# Mutating a minibinder against a bacterial winged helix-turn-helix regulator

The starting design is a 65-residue minibinder that lays two helices against a mostly helical site on its target, a bacterial winged helix-turn-helix transcriptional regulator.

Target: MSGKPNAGQLWIVLARCHRALSLLVERSVASAGLGLSDFMILEALLHKGPLTIGEIQTKVLLASGSMTAAADRLERKGCIVRKPDAHDRRAKVLELTREGKKLMTRIFGRHMAELESWMSVLSHKEMEEVYTTLKKLGLHSAAIYEAGDATPQAATENRERHNTQQKGTS

Starting design: MLDEEEAINAAIGFLEVLKEPFATGKVSEEMKAWYFERFYDFMKAYAGENAERYAKIALKKVFGL

This is the structural model for those sequences.
Amino acid sequence: MSGKPNAGQLWIVLARCHRALSLLVERSVASAGLGLSDFMILEALLHKGPLTIGEIQTKVLLASGSMTAAADRLERKGCIVRKPDAHDRRAKVLELTREGKKLMTRIFGRHMAELESWMSVLSHKEMEEVYTTLKKLGLHSAAIYEAGDATPQAATENRERHNTQQKGTS
Amino acid sequence: MLDEEEAINAAIGFLEVLKEPFATGKVSEEMKAWYFERFYDFMKAYAGENAERYAKIALKKVFGL
């Protein structure tokens, strides 16, 4: 057993935690006749309103290659419709039907209850600490990724600063 | 925010997960209280000022309260 985790060990734990929770979600939504991609589409549409498949893929990093197949299934089931985008008629937006919204709001409520149950091993304090820490790490990681599209001059300056310290800044 | 029909439907979905464990006595009174706190927090996050009213409707539908 290691006494103090390094970044690589933390990376592995994060990936395993996400994988384990995702398997629980997948099994749960399967009991309602949905695949994980089906659920992710419906959830995005419930919270964000009409979206294109590209916009959904941007918000959801799972199963990107199966989104079109999932949209087709949901349309056949009467859960969504495709409409021309008001701003770009070549693009199609997905929108929940009345029946899709009714189904998805029920499933959303169940999903929230199940998440509380699955994460009940964490105290309130632990939940807050994990939330705060992961949000900090995620926002910083996203900023690094976005800066990768910056000019080579910006990237060079970041590298030179990191050469003086290992823990992120100086 | 969910509208009234959506919020009540989501509340019912949440409470349905709890129905059997609560009815069979498999959950302690402390854990029941904990789950009700989670339910009310969920309702406040998605129903706002109407959370208490919608929660009462859903509780009646699922538990007969």
């Amino acid at each position: 057993m290691s006494g103090k985790p390094n970044a690589g060990q933390l990376w592995i734990v994060l990936a395993r935690c996400h994988r384990a929770l995702s398997l629980l979600v997948e099994r749960s939504v399967a009991s309602a006749g949905l695949g994980l991609s089906d659920f992710m589409i419906l959830e995005a549409l419930l919270h964000k309103g009409p979206l294109t498949i590209g916009e959904i893929q941007t918000k959801v990093l799972l199963a990107s290659g199966s989104m079109t197949a999932a949209a087709d299934r949901l349309e056949r089931k009467g859960c969504i419709v495709r409409k021309p985008d008001a701003h770009d008629r070549r693009a199609k937006v997905l929108e929940l039907t009345r029946e899709g919204k009714k189904l998805m709001t029920r499933i959303f409520g169940r999903h929230m209850a199940e998440l509380e149950s699955w994460m009940s091993v964490l105290s309130h304090k632990e939940m807050e600490e994990v939330y705060t820490t992961l949000k900090k790490l995620g926002l910083h990681s996203a900023a690094i990724y976005e800066a990768g599209d910056a000019t080579p001059q910006a990237a060079t300056e970041n590298r030179e600063r990191h050469n003086t310290q290992q823990k992120g800044t100086s | 925010m969910l509208d009234e029909e959506e919020a009540i439907n989501a509340a019912i979905g949440f409470l349905e997960v709890l129905k059997e464990p609560f009815a069979t006595g498999k959950v302690s009174e402390e854990m029941k209280a904990w789950y009700f706190e989670r339910f009310y927090d969920f309702m406040k996050a998605y129903a706002g000022e109407n959370a208490e009213r919608y929660a009462k409707i859903a509780l009646k539908k699922v538990f007969g309260l």

The binder's first helix runs along the target from Lys101 to Glu114, while its second touches target Phe108, Met112, Glu116, Ser117 and Ser120. All structures and outcomes here are model predictions, and experiments might show something different.

Each variant is built on and compared with the working design, the best so far. Mutations are always in the binder and carry forward only where stated.

## p.Arg38Asn

Arg38, on the second helix, lies against target Glu116. With asparagine, predicted affinity is much lower, and no reliable pose emerges. The short, neutral side chain probably lacks the reach and charge that suit this acidic neighbor.

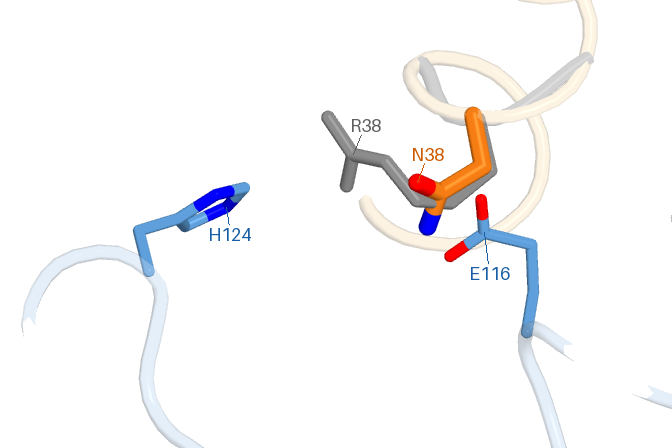
p.Arg38Asn overlaid on the working design's pose near Glu116 and His124, with the old side chain gray, the new one orange and target residues blue. Dashes in these pictures mark polar contacts in a single prediction; the discussion ignores those that don't recur across predictions.

## p.Trp34Tyr

One turn earlier, Trp34 rests on target Glu116 and Ser120. Tyrosine is predicted to be tolerated, without a gain. It keeps the Ser120 contact and hydrogen-bonds to Glu116, which may compensate for its smaller ring.

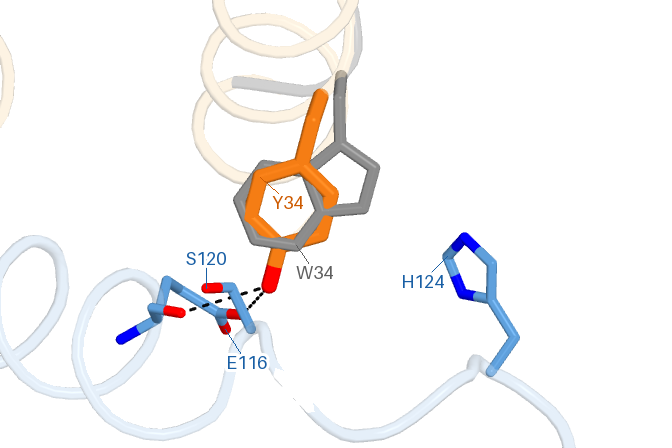
p.Trp34Tyr beside target Glu116, Ser120 and His124.

## p.Tyr40Phe

Tyr40, also on the second helix, has no lasting contact with the target. Predicted binding is about the same with phenylalanine. It too stays off the interface, so the hydroxyl seems dispensable.

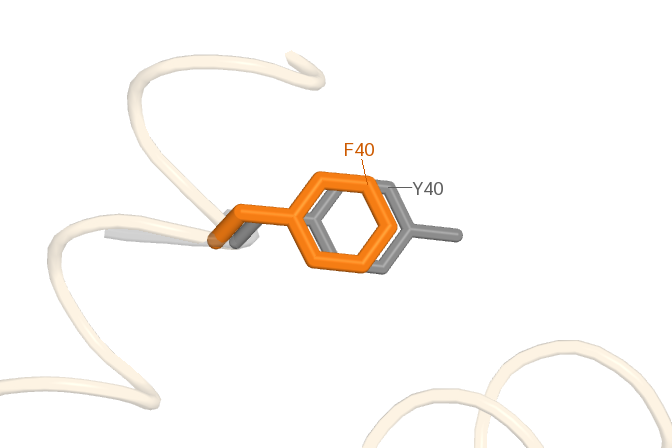
p.Tyr40Phe, with no target residue near enough to draw.

## p.Phe42Leu

Phe42 nestles against target Phe108 and Met112. Leucine comes out far behind in the prediction, with no dependable placement. Being hydrophobic is apparently not enough: this patch may need the broad, flat ring.

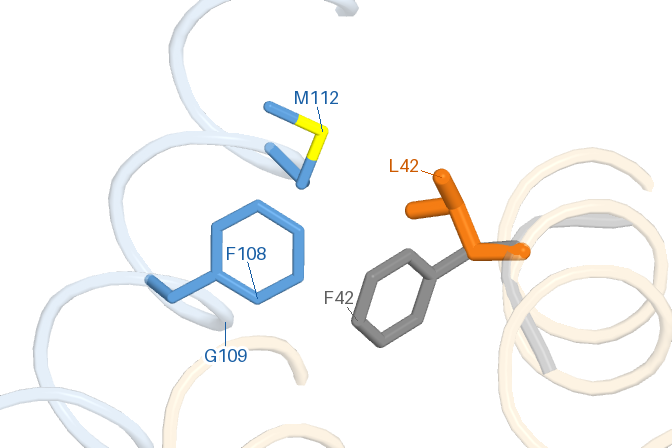
p.Phe42Leu overlaid on the working design's pose near target Phe108, Gly109 and Met112.

## p.Trp34Gln + p.Tyr46Leu

Trp34 covers target Glu116 and Ser120, and Tyr46, farther along the helix, meets target Phe108. This variant is expected to be a weaker binder. Gln34 makes no consistent contact and the binder's Leu46 only grazes Phe108, although Phe14 picks up target Glu116. Losing either ring could be responsible.

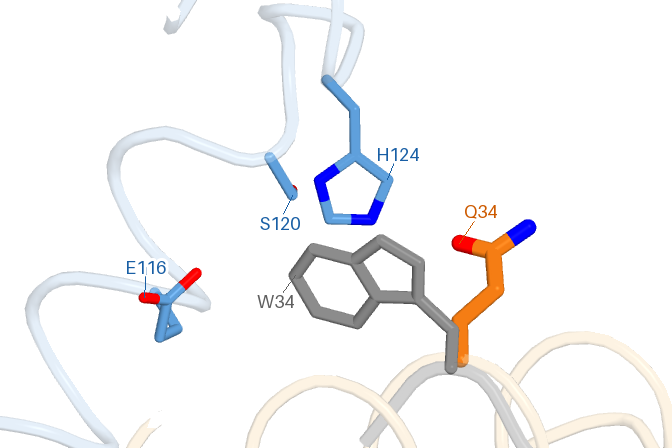
p.Trp34Gln near target Glu116, Ser120 and His124.

## p.Asn9Leu + p.Phe14Lys

On the first helix, Asn9 hydrogen-bonds to target Thr105, Arg106 and the backbone of Lys102, while Phe14 covers target Gly109, Met112 and Ala113. The pair is predicted to be severely damaging, and the model cannot place the binder with confidence. Removing polar bonds and putting a charge on a nonpolar surface could both contribute.

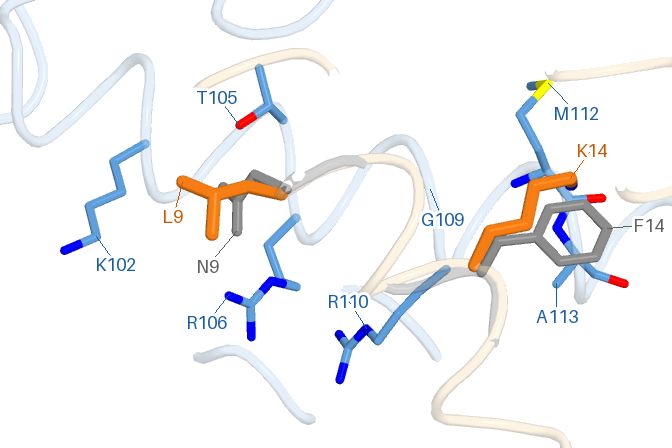
p.Asn9Leu and p.Phe14Lys overlaid on the working design's pose, along the target from Lys102 to Ala113.

## p.Asn9Leu + p.Ile12Lys

Here the replacement of hydrogen-bonding Asn9 is paired with a change at Ile12, which leans on target Arg106. Predicted binding is weaker. Leu9 touches target Lys102, Thr105 and Arg106 without hydrogen bonds, and Lys12 brings a positive charge close to Arg106. Either could hurt.

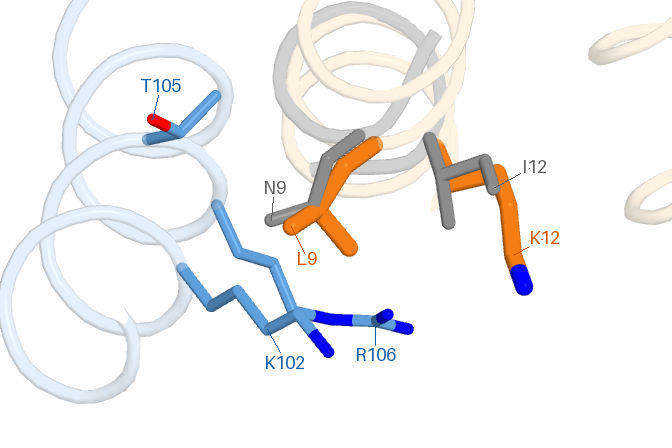
p.Asn9Leu and p.Ile12Lys beside target Lys102, Thr105 and Arg106.

## p.Asn9Leu

Now only Asn9 changes, along with its links to target Lys102, Thr105 and Arg106. Predicted affinity is lower. Leucine touches just Lys102, and a new salt bridge from binder Glu5 to that lysine does not rescue the design. The amide's hydrogen bonds probably anchor this helix. The much larger loss with p.Phe14Lys included suggests that Phe14 matters too.

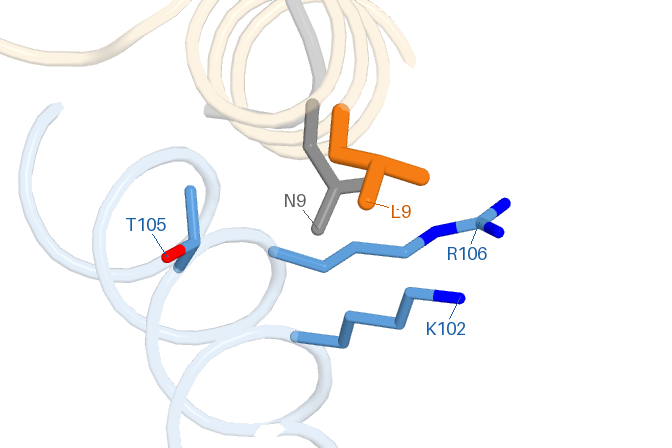
p.Asn9Leu near target Lys102, Thr105 and Arg106.

## p.Ala10Arg + p.Tyr35Phe

Ala10, on the first helix, brushes target Thr105, Phe108 and Gly109; Tyr35, on the second, hydrogen-bonds to target Ser117. The variant falls far behind in the prediction and has no trustworthy pose. Arginine may crowd a tight spot, and phenylalanine lacks the bonding hydroxyl, but their effects cannot be separated.

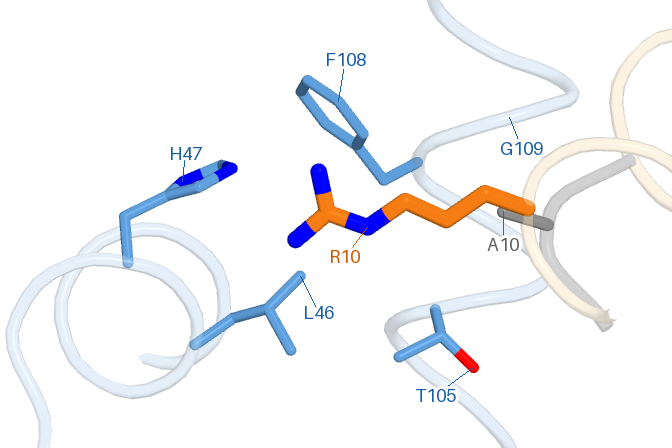
p.Ala10Arg among target Leu46, His47, Thr105, Phe108 and Gly109.

## p.Glu16Lys + p.Phe42Tyr

Glu16, on the first helix, forms a salt bridge with target Arg106, and Phe42 sits on target Phe108 and Met112. Predicted binding is far weaker, with the pose left uncertain. Charge repulsion and a hydroxyl on a hydrophobic patch are both plausible causes.

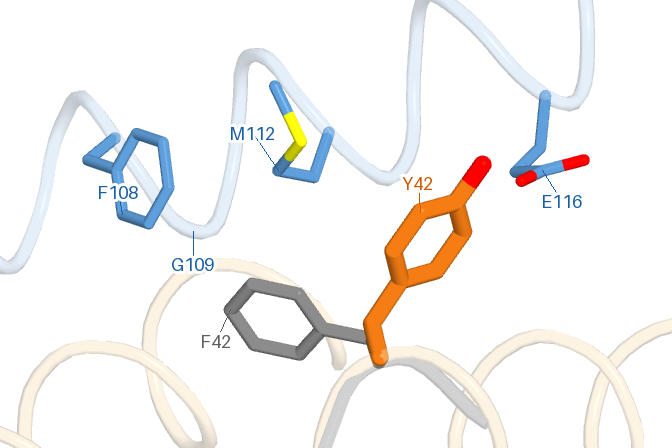
p.Phe42Tyr overlaid on the working design's pose near target Phe108, Gly109, Met112 and Glu116.

## p.Met31Lys

Met31, on the second helix, makes no regular contact with the target. Lysine is predicted to be advantageous, and p.Met31Lys joins the working design. It only skims target Ser120, so the contacts do not explain the gain.

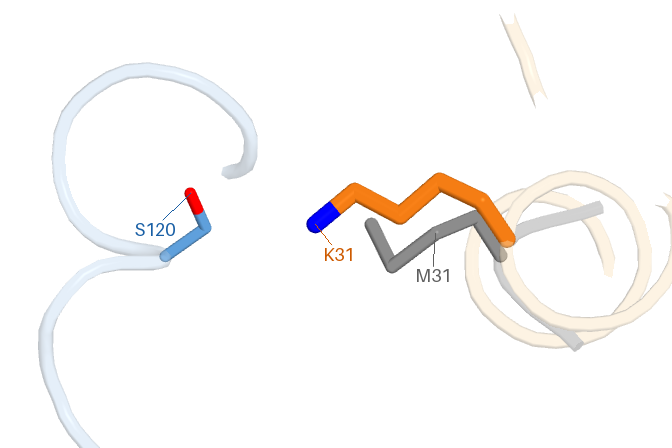
p.Met31Lys next to target Ser120.

## p.Phe42Tyr

In the updated working design, Phe42 touches target Phe108, Gly109 and Met112. Adding just a hydroxyl is predicted to be highly damaging. Tyr42 keeps Met112 but leaves the other two and hydrogen-bonds to target Glu116, while binder Asn9 loses several hydrogen bonds. The hydroxyl seems to pull the ring off its patch, disturbing the wider interface.

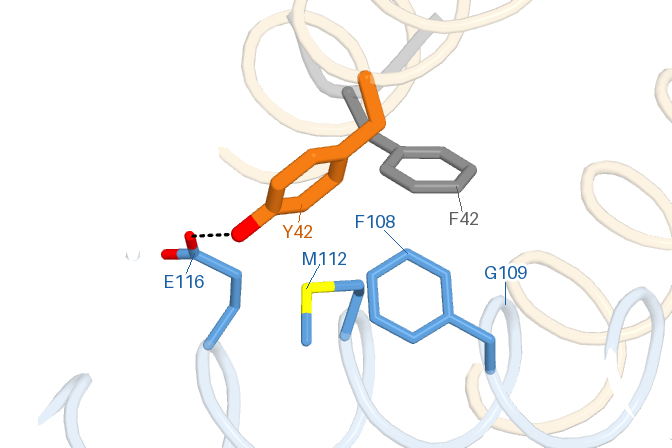
p.Phe42Tyr with target Phe108, Gly109, Met112 and Glu116.

## p.Lys31Arg + p.Tyr46Met

Lys31 lightly touches target Ser120, and Tyr46 rests on target Phe108. Together, these mutations come out behind in the prediction. Arg31 gains a hydrogen bond to Ser120, but Met46 has no stable target contact. The lost ring is a reasonable suspect, though neither mutation is tested alone.

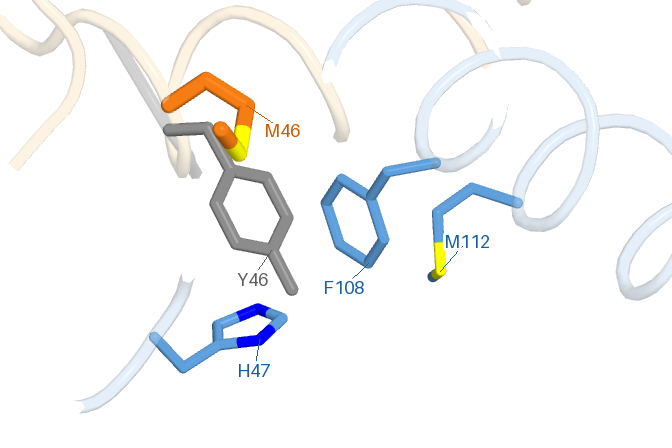
p.Tyr46Met near target His47, Phe108 and Met112.

## p.Gly13Ala

Gly13, on the first helix, just grazes target Arg106, Gly109 and Arg110. The alanine variant is expected to be a much weaker binder. Ala13 presses on Arg106 and Gly109, and binder Asn9 loses several hydrogen bonds. Even one methyl group probably wedges the helices apart, so added contact need not help.

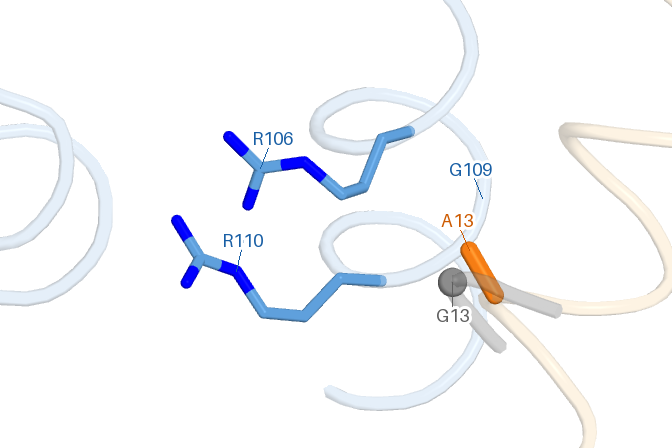
p.Gly13Ala facing target Arg106, Gly109 and Arg110.

## p.Glu5Tyr + p.Glu16Lys

Both first-helix glutamates form salt bridges, Glu5 with target Arg98 and Glu16 with target Arg106. Predicted affinity is sharply lower. Tyr5 lies against target Lys102, and Lys16 sits near the like-charged Arg106. Removing two acids and adding a base likely suits this positive surface poorly, though each mutation's share is unknown.

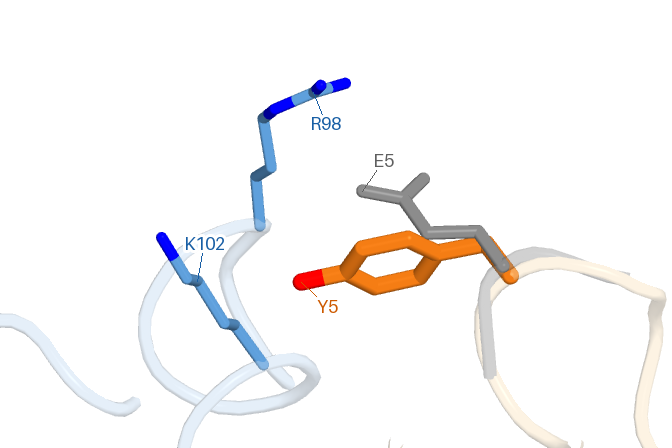
p.Glu5Tyr beside target Arg98 and Lys102.

## p.Arg38Tyr

Tyrosine offers a ring where Arg38 lies against target Glu116. It is predicted to be very damaging, and no convincing pose is found. With asparagine faring similarly, the position appears to need arginine's flexible reach, its charge, or both.

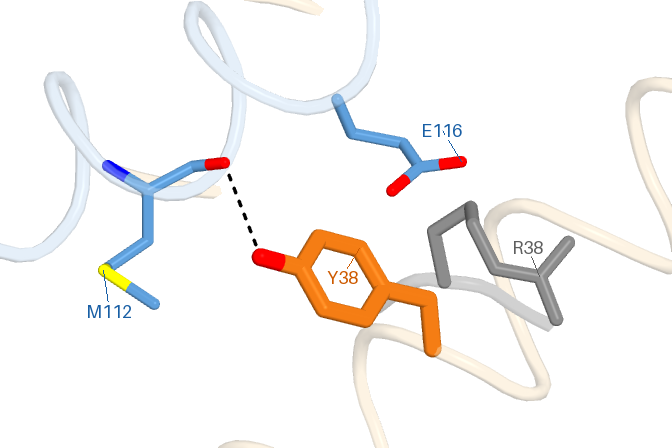
p.Arg38Tyr near target Met112 and Glu116.

## p.Glu6Met + p.Tyr46Phe

Glu6, on the first helix, touches target Thr105 and forms a salt bridge with target Lys101; Tyr46 contacts target Phe108. The pair comes out level in the prediction. Met6 spreads across target Arg98, Lys101, Lys102 and Thr105, perhaps offsetting the lost bridge. Phe46 stays on Phe108, suggesting that the ring matters more than the hydroxyl.

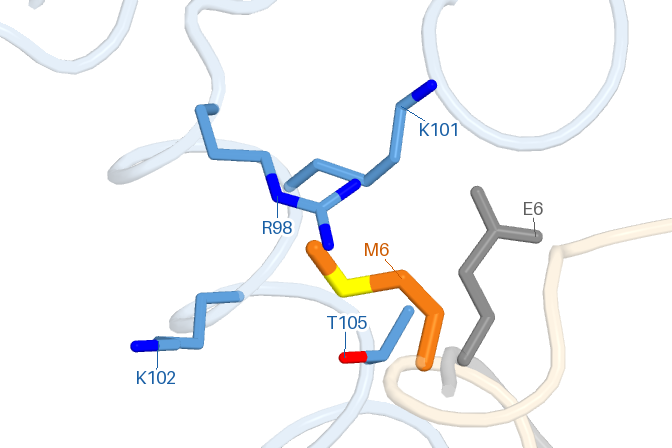
p.Glu6Met among target Arg98, Lys101, Lys102 and Thr105.

## p.Phe42Met

Methionine puts a flexible chain where Phe42 meets target Phe108, Gly109 and Met112. Predicted binding is weaker, though the loss is smaller than with leucine or tyrosine. Met42 holds only Met112. It may adapt to the patch without covering it as phenylalanine does.

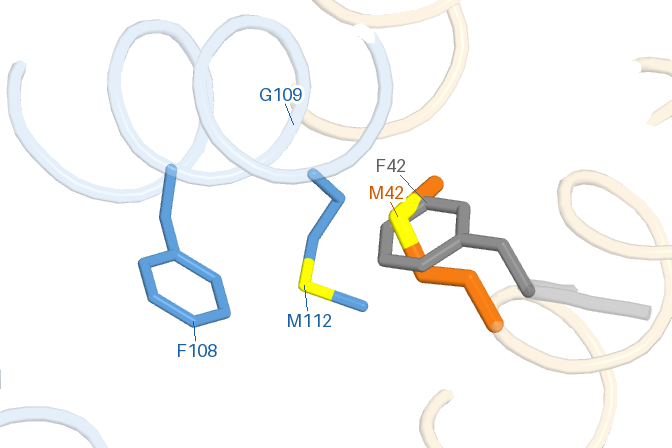
p.Phe42Met against target Phe108, Gly109 and Met112.

## p.Leu2Phe + p.Ile12Glu

Leu2, in the loop before the first helix, has no persistent target contact, while Ile12 leans on target Arg106. Predicted affinity is higher, and both mutations enter the working design. Phe2 reaches target Leu46 and Phe108, and Glu12 forms a salt bridge with Arg106 as binder Glu16 loses its own. Wider hydrophobic coverage, a better-placed acid, or both could explain the gain.

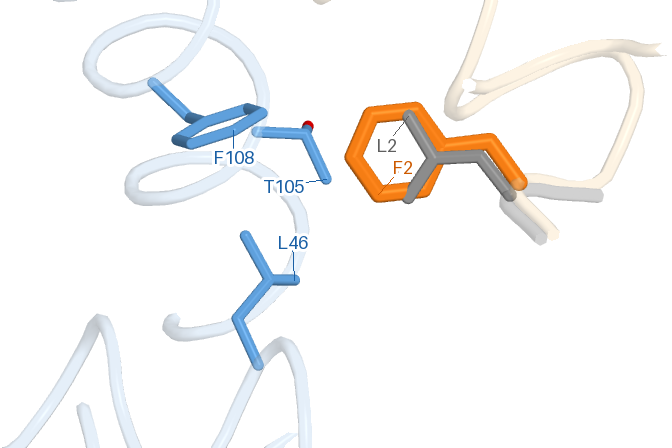
p.Leu2Phe near target Leu46, Thr105 and Phe108.

## The final design and what this target wants

The best design overall carries p.Leu2Phe + p.Ile12Glu + p.Met31Lys. It is expected to be a stronger binder than the start, and its interface is predicted with confidence.

Final design: MFDEEEAINAAEGFLEVLKEPFATGKVSEEKKAWYFERFYDFMKAYAGENAERYAKIALKKVFGL

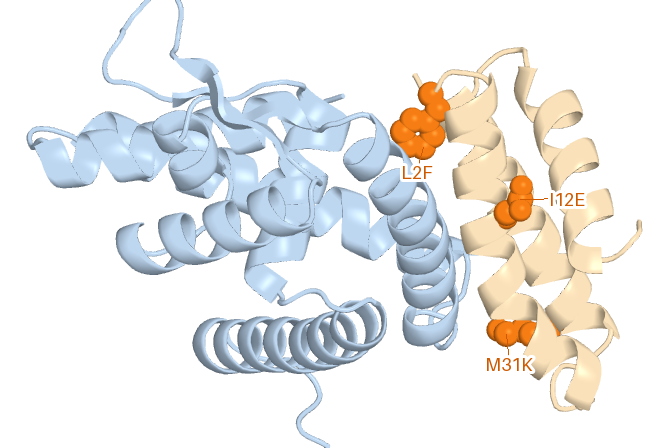
The final complex, with the target pale blue, the binder pale orange and the changed side chains as orange spheres.

The predictions favor aromatic coverage of the target's nonpolar patch around Phe108, Gly109 and Met112. Binder position 42 prefers phenylalanine over every alternative tried. Evidence from paired mutations also supports Phe14, a ring at 46 and Phe2, which extends the coverage to target Leu46.

Along the target's basic stretch, they favor Asn9 for its hydrogen bonds, Gly13 for close approach, and an acid at binder position 12 or 16 facing Arg106. Near target Glu116 and Ser120, they favor Arg38, tryptophan or tyrosine at 34, and Lys31, whose benefit is unexplained. Val17 and Tyr35 also contact the target, but neither is tested alone.

The changes to avoid, on these predictions, are extra bulk at binder position 13, a hydroxyl or nonaromatic side chain at 42, leucine at 9, asparagine or tyrosine at 38, and probably any added positive charge beside target Arg106.